The binder covers a patch on a Gp49 family protein from Holdemania where a strand runs between two helices. Acidic side chains dot the surface, with nonpolar ones and exposed backbone between them. The binder is a 64-residue minibinder that meets this patch with its second and third helices.

Target sequence: MKYIHIEIVEAEPTIANHSTEKIKEGEEGMLVTCKSGYKHFVPKKVFDRRYLPIIPNPKLTKSDVSVSQDMVDRFISDVDPTTLRGKTTLVRCRLVNSFEINETSTCVDKGNYDQSIGCSVCMERIGNKIWDYLGFLLATAVHGFERPMMSPEVSEIEE

Starting binder: MTVLEKGVREMKRLGFSESNIELSVRQARKYLRAGDEAEAEEMLKIMILYFGKIVAREQEAARQ

Computed backbone of the complex, before any changes:
């Protein structure tokens, strides 16, 4: 049986103070502290690929956990625009988690078609979706799941 | 001056972050490896337009 759990960790720069099969003494990395308090070393290159920094919105001074434009921008892995039938821009965007977002924009008059304008419209929509997705991810990582309990009245009803 | 050099200079002038410049250059390099210099230039135009709007909004917000 598979389950999902997402949490925010804290991490600070450190130097490996011993060697293992995968870690070399003196290697730069991060000391990662889990929610439980468990600590472990992650090599810097691995950490930089596998962890997303929470870069707070500078206008939200009361919280250090918020979505920022920098986080949205860093989530984009690849942008692939295509022109369809001379008047439609398709943008296929891949995210750093391999999720894909596809958007289209169609010009009314082919004579006014400009791929860069169509792409700008598509990319704005993609950015808004990433913003929403990151908000959902952070909410999950901060709050976890709190499933409602079934009331005694409902649980007594036969299926 | 190469397409990439012109693009990077413009992105730096507009105040793009290093990560935005790296993504933009990576997109253009896809076309340059295929020999499509005109497509690479168009890709940089796209990325400059997109990130340029974002940077401009952030600069305006900072002044207010």
């Amino acid at each position: 049986m598979k389950y999902i759990h997402i949490e925010i960790v804290e991490a600070e720069p450190t130097i490996a103070n011993h060697s293992t099969e995968k870690i070399k003494e003196g290697e730069e990395g991060m000391l990662v502290t889990c929610k439980s308090g468990y600590k472990h070393f992650v090599p810097k290159k691995v950490f930089d690929r596998r962890y997303l920094p929470i870069i707070p919105n500078p206008k939200l001074t009361k919280s250090d956990v918020s979505v920022s434009q920098d986080m949205v921008d860093r989530f984009i892995s690849d942008v692939d625009p295509t022109t369809l039938r001379g008047k439609t821009t398709l943008v296929r965007c891949r995210l750093v988690n391999s999720f894909e977002i596809n958007e289209t924009s169609t010009c009314v008059d082919k004579g006014n078609y400009d791929q860069s304008i169509g792409c700008s419209v598509c990319m704005e929509r993609i950015g808004n979706k990433i913003w929403d997705y990151l908000g959902f991810l952070l909410a999950t990582a901060v709050h976890g799941f709190e499933r409602p309990m079934m009331s005694p009245e409902v649980s007594e009803i036969e299926e | 001056m190469t397409v990439l050099e012109k693009g990077v200079r413009e992105m730096k002038r507009l105040g793009f972050s290093e990560s935005n410049i790296e993504l933009s250059v990576r997109q253009a390099r896809k076309y340059l490896r295929a020999g499509d210099e005109a497509e690479a230039e168009e890709m940089l135009k796209i990325m400059i337009l997109y990130f340029g709007k974002i940077v401009a909004r952030e600069q305006e917000a900072a002044r207010q």

All structures and binding changes here are computed predictions, not observations. Each trial makes two swaps in the parent sequence, the best binder so far. Target residues are always labelled as such, and all others are the binder's.

## Trial 1: Tyr31 and Glu42

Swapping tyrosine 31 to aspartate and glutamate 42 to glutamine gives worse predicted binding than the parent sequence. Tyr31, in helix 2, only grazes target Asp80 and Pro81, as Glu42, in helix 3, does target Gln115 and Ser116. The variant cannot be placed reliably, but an aspartate near target Asp80 could be repelled.

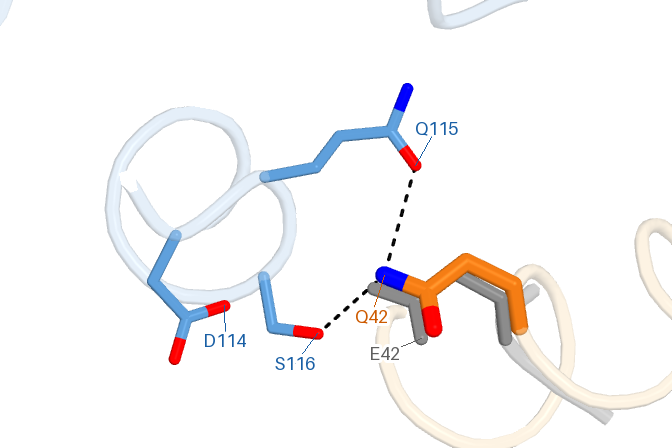
Glutamate 42 to glutamine beside target Asp114, Gln115 and Ser116, with the old side chain gray, the new one orange and target residues blue. In every panel, a dashed line is a polar contact in that particular model; the text goes by what most predictions agree on, which may be fewer bonds.

## Trial 2: Lys30 and Phe51

The variant with lysine 30 to tyrosine and phenylalanine 51 to valine is predicted to perform far worse. Lys30, in helix 2, forms a salt bridge with target Asp78 and hydrogen-bonds to the backbone of target Val79. Phe51, in helix 3, rests against target Asp73. No dependable pose emerges, plausibly because tyrosine lacks the charge and valine the bulk.

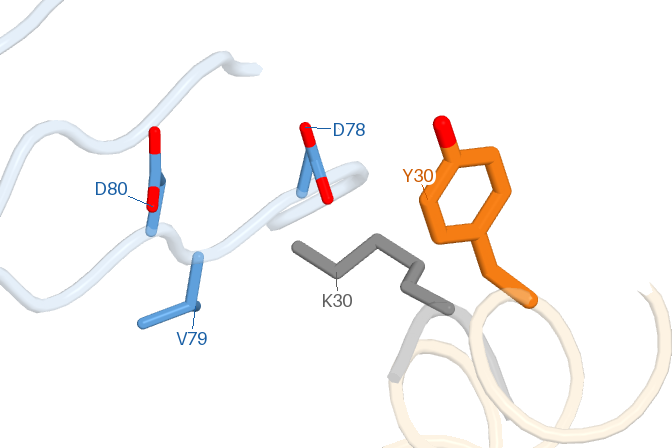
Lysine 30 to tyrosine, with target Asp78, Val79 and Asp80.

## Trial 3: Lys45 and Tyr50

With lysine 45 to glycine and tyrosine 50 to isoleucine, modelled binding is far weaker. Lys45 has no steady partner, while Tyr50 lies against target Met123. The new pose is uncertain, but glycine may loosen helix 3, and isoleucine offers methionine no flat ring.

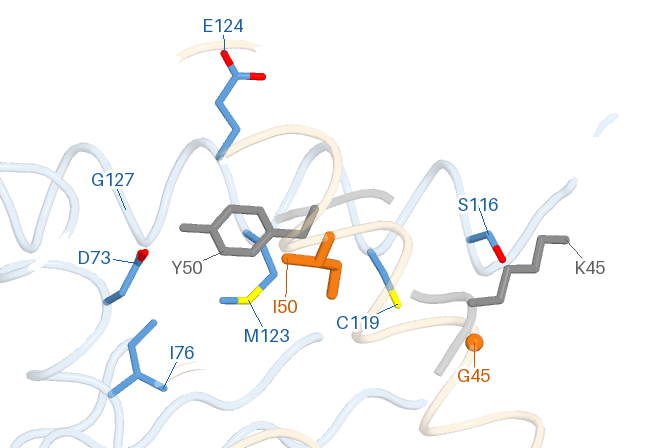
Tyrosine 50 to isoleucine and lysine 45 to glycine, with target residues including Ser116 and Met123.

## Trial 4: Lys45 and Tyr50

After lysine 45 to aspartate and tyrosine 50 to phenylalanine, binding is expected to decrease. The ring survives without its hydroxyl, and position 45 turns negative near an acidic surface. Either could hurt, and there is no reliable pose to help tell them apart.

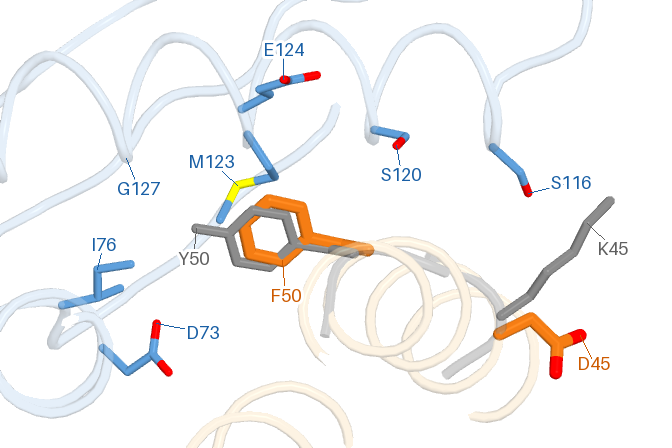
Tyrosine 50 to phenylalanine and lysine 45 to aspartate, with target residues including Ser116, Met123 and Glu124.

## Trial 5: Met47 and Glu58

Methionine 47 to threonine with glutamate 58 to lysine fares far worse in the prediction. These helix 3 residues only brush target Val79 and Gln69, respectively, and the variant has no trustworthy placement. The contacts do not explain so large a loss, though threonine's poor fit to helices might contribute.

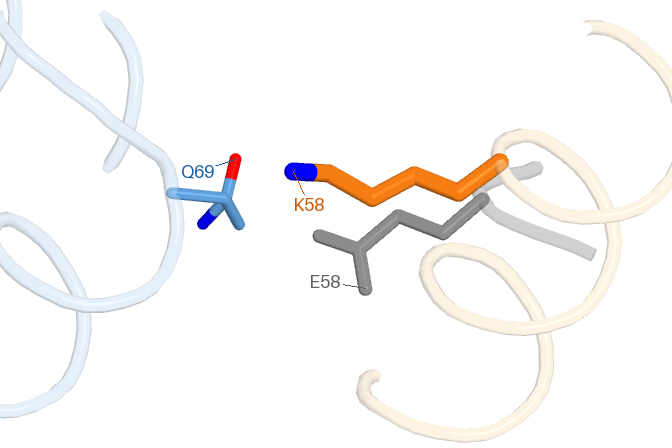
Glutamate 58 to lysine near target Gln69, with the variant laid onto the earlier design's pose.

## Trial 6: Ser19 and Gln27

The complex bearing serine 19 to threonine and glutamine 27 to leucine, both in helix 2, is predicted to be tighter. Ser19 scarcely reaches target Asp70 and Arg74, whereas Thr19 hydrogen-bonds to both and packs against target Asp70 and Asp73. Leu27 gives up a backbone hydrogen bond to target Val79 but still covers target Asp78 and Val79, where a nonpolar side chain may suit. Both swaps carry forward.

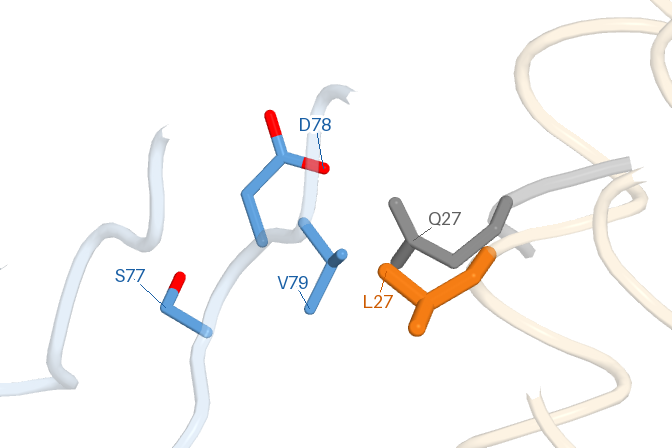
Glutamine 27 to leucine, with target Ser77, Asp78 and Val79.

## Trial 7: Phe16 and Glu39

Swapping phenylalanine 16 to leucine and glutamate 39 to alanine gives far better predicted binding. Neither position, one in a loop and one in helix 3, holds a steady target contact before or after, and small shifts elsewhere do not explain the gain. Better packing within the binder or less negative charge might. Both swaps join the parent sequence.

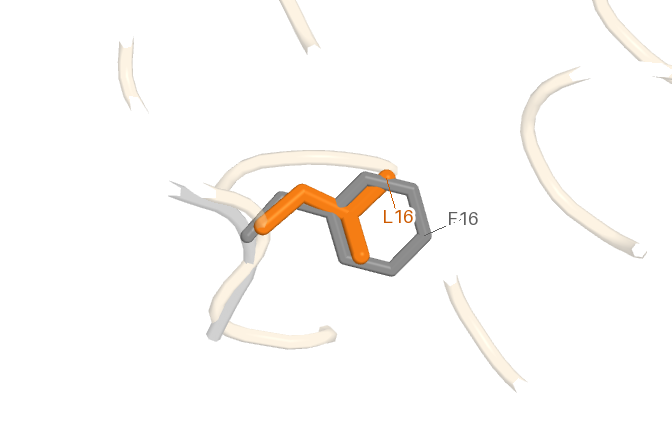
Phenylalanine 16 to leucine, with no target residue close enough to draw.

## Trial 8: Lys30 and Tyr50

The variant with lysine 30 to leucine and tyrosine 50 to lysine is predicted to perform far worse. It settles into no clear pose. Leucine cannot pair with target Asp78, and lysine is probably a poor substitute for a ring against target Met123.

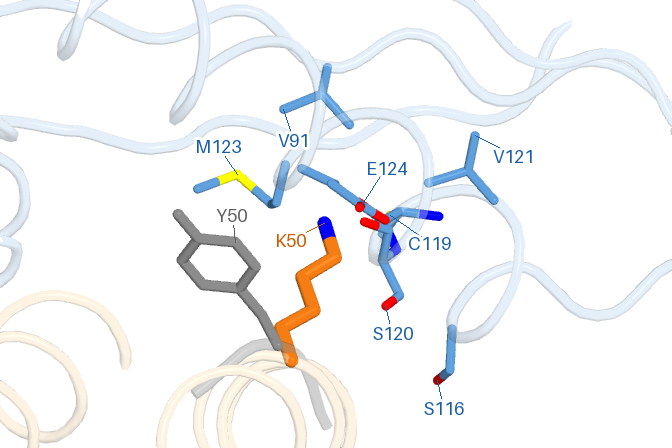
Tyrosine 50 to lysine near target Ser120, Met123 and Glu124, with the variant laid onto the earlier design's pose.

## Trial 9: Tyr31 and Leu49

With tyrosine 31 to leucine and leucine 49 to isoleucine, modelled binding is about the same. Position 31 loses its light touch on the target strand, and Ile49 only skims target Ser120, against which Leu49 packs. Lys30 and Met43 also lose contacts with target Val79, so this part of the interface seems to have some slack. The parent sequence stays as it is.

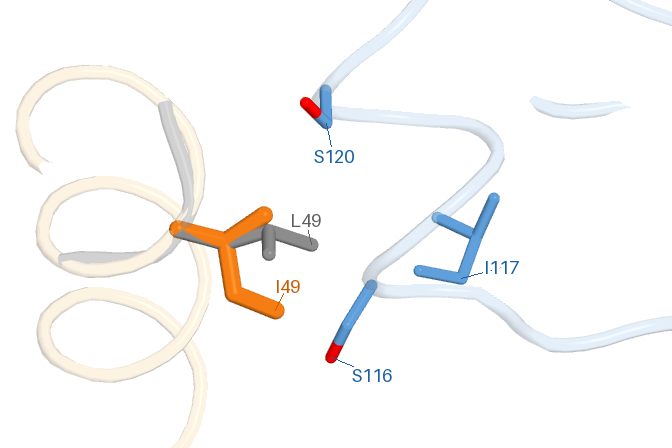
Leucine 49 to isoleucine, with target Ser116, Ile117 and Ser120.

## Trial 10: Lys30 and Tyr50

After lysine 30 to arginine and tyrosine 50 to phenylalanine, binding is expected to fall sharply. Arg30 keeps the salt bridge to target Asp78, and Phe50 still meets target Met123. Positions 30 and 43 lose their contacts with target Val79, but trial 9 tolerates that, so the contacts leave the drop unexplained. Arginine's bulk or the missing hydroxyl may matter.

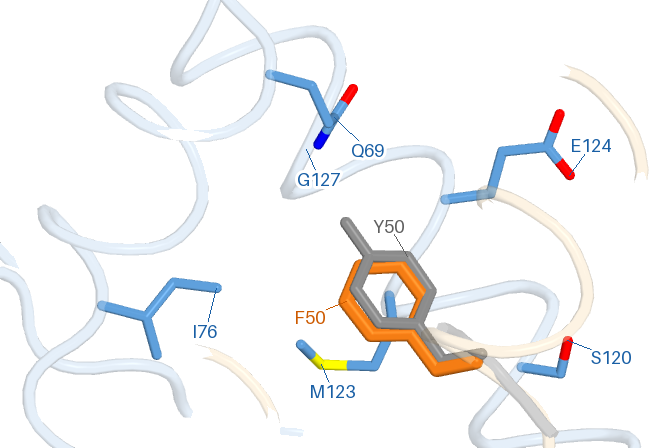
Tyrosine 50 to phenylalanine, with target residues including Met123, Glu124 and Gly127.

## Trial 11: Lys30 and Arg57

Lysine 30 to methionine with arginine 57 to alanine fares worse in the prediction. Met30 hardly reaches target Asp78, and Ala57, in helix 3, loses the salt bridge to target Glu124. Removing a charge pair from each binding helix is the likely cost.

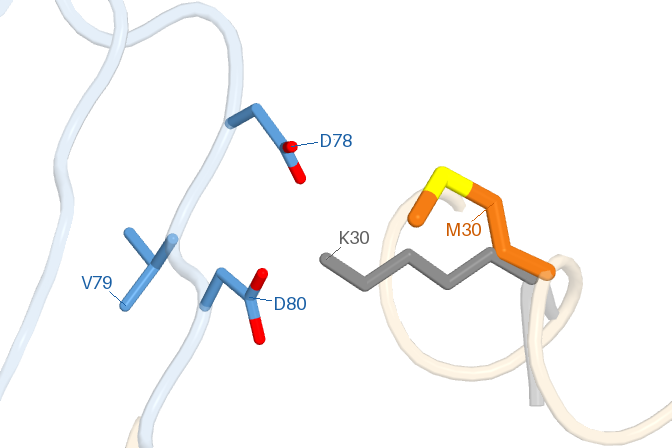
Lysine 30 to methionine, with target Asp78, Val79 and Asp80.

## Trial 12: Leu49 and Tyr50

The complex bearing leucine 49 to arginine and tyrosine 50 to proline is predicted to be far looser. The original pair sits against target Ser120 and Met123, while the variant has no well-defined pose. Proline removes the aromatic ring and, lacking a backbone NH, probably distorts helix 3.

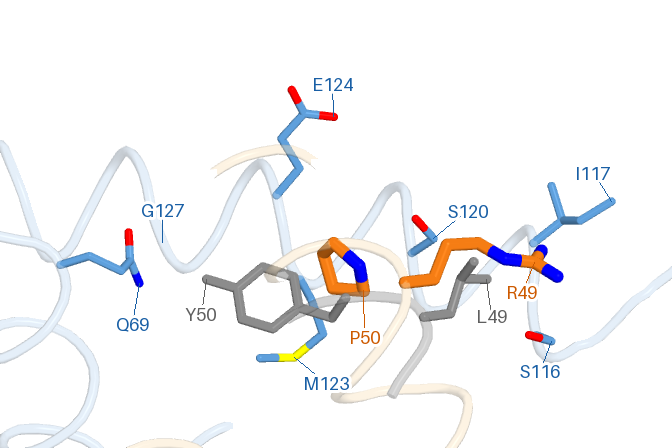
Tyrosine 50 to proline and leucine 49 to arginine, with target residues including Ser120 and Met123.

## Trial 13: Asn20 and Glu42

Swapping asparagine 20 to glutamine and glutamate 42 to glutamine gives better predicted binding. Gln20, in helix 2, keeps the hydrogen bond to target Asp73. Gln42 sheds a negative charge near target Asp114, probably easing repulsion, and hydrogen-bonds to target Gln115 as well as Ser116. Lys53 also gains a salt bridge to target Glu124. Both swaps carry forward. Gln42 appears in trial 1 too, which casts suspicion on Asp31 there, although the parent sequences differ.

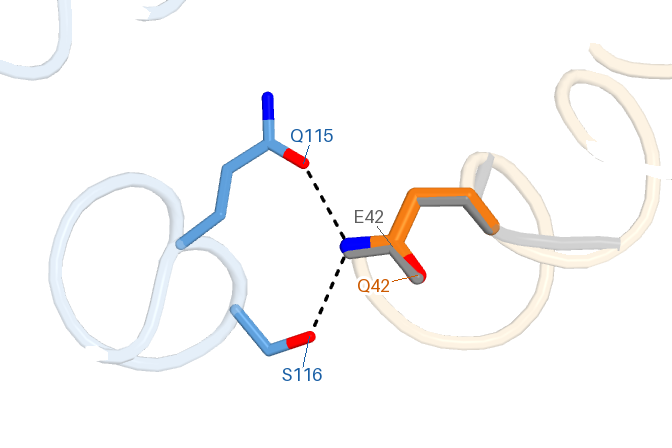
Glutamate 42 to glutamine, with target Gln115 and Ser116.

## Trial 14: Leu23 and Tyr50

The variant with leucine 23 to tryptophan and tyrosine 50 to phenylalanine is predicted to perform far worse. Leu23, in helix 2, fits against target Ile76, and Tyr50 now spans target Met123 and Glu124. The new arrangement is unresolved, but tryptophan may be too large, and the hydroxyl is again absent.

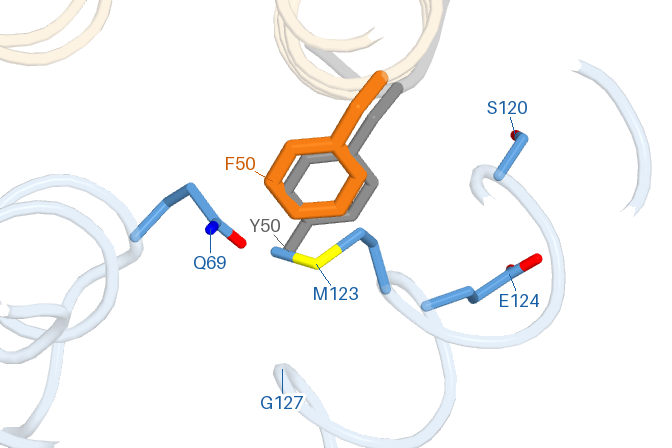
Tyrosine 50 to phenylalanine, with target residues including Ser120, Met123 and Glu124.

## Trial 15: Lys53 and Ile54

With lysine 53 to arginine and isoleucine 54 to serine, both in helix 3, modelled binding is far weaker. Arg53 trades the salt bridge with target Glu124 for a hydrogen bond to target Ser120, and the small Ser54 loses most of the packing against target Gln69. Either loss could contribute.

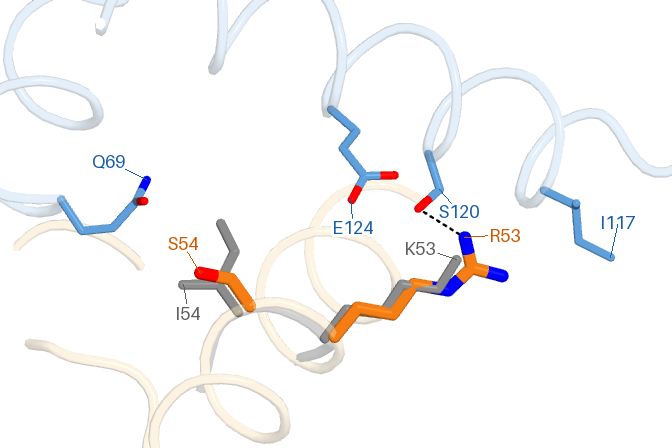
Lysine 53 to arginine and isoleucine 54 to serine, with target Gln69, Ile117, Ser120 and Glu124.

## Trial 16: Gly7 and Ala39

After glycine 7 to alanine, in helix 1, and alanine 39 to glutamate, binding is expected to stay level. Neither position steadily engages the target in either form. Restoring Glu39 without evident cost hints that Leu16 matters more in trial 7, though Ala7 could be compensating. Neither swap is kept.

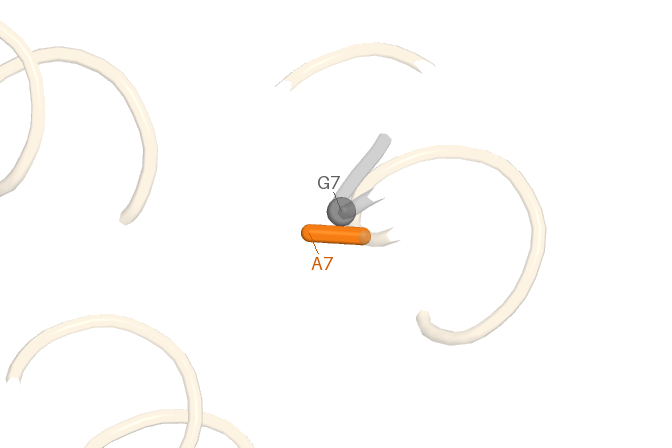
Glycine 7 to alanine, with no target residue close enough to draw.

## Trial 17: Leu27 and Lys30

The complex bearing leucine 27 to tyrosine and lysine 30 to leucine is predicted to be far looser. Tyr27 spreads along the target strand and hydrogen-bonds to the backbone of target Ile76, but Leu30 loses lysine's bonds to target Asp78 and Val79. Leu23 also slips off target Ile76, and Arg26 lets go of the backbone of target Ser77, perhaps displaced by the larger ring.

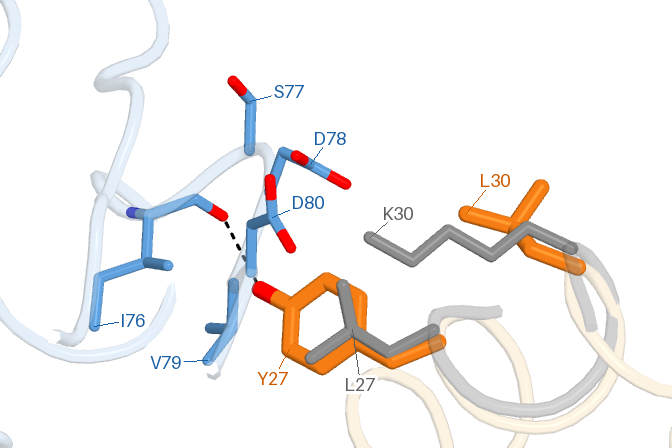
Leucine 27 to tyrosine and lysine 30 to leucine, with target Ile76 through Asp80.

## What the target favors

The best design of the series is that of trial 13, predicted to bind far better than the start. It carries Leu16, Thr19, Gln20, Leu27, Ala39 and Gln42.

Final binder: MTVLEKGVREMKRLGLSETQIELSVRLARKYLRAGDEAAAEQMLKIMILYFGKIVAREQEAARQ

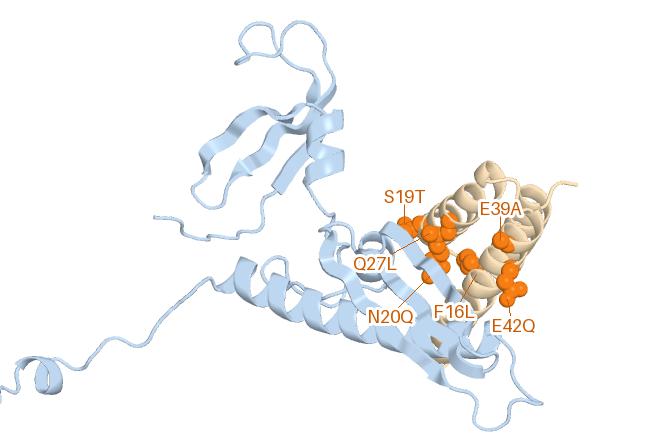
The whole final complex, with the target pale blue, the binder pale orange and side chains that differ from the start as orange spheres.

The predictions favor positive side chains facing two of the target's acids: Lys30 at target Asp78, and Lys53 and Arg57 at target Glu124. Between them they favor medium-sized nonpolar residues, with Leu23, Leu27, Met43 and Ile46 covering target Ile76, Val79, Pro81 and Cys119. Tyr50 lays its ring against target Met123, while Phe51 and Ile54 supply bulk against target Asp73 and Gln69. Neutral hydrogen-bonding side chains suit the edges, with Thr19 and Gln20 at target Asp70 and Asp73, and Gln42 at target Gln115 and Ser116.

Every variant that replaces Lys30 or Tyr50, even conservatively, is predicted to bind less well, although neither is ever swapped alone. With the same caution about paired swaps, the predictions argue against acids beside target Asp80 or Asp114, large rings at positions 23 and 27, and glycine or proline within helix 3.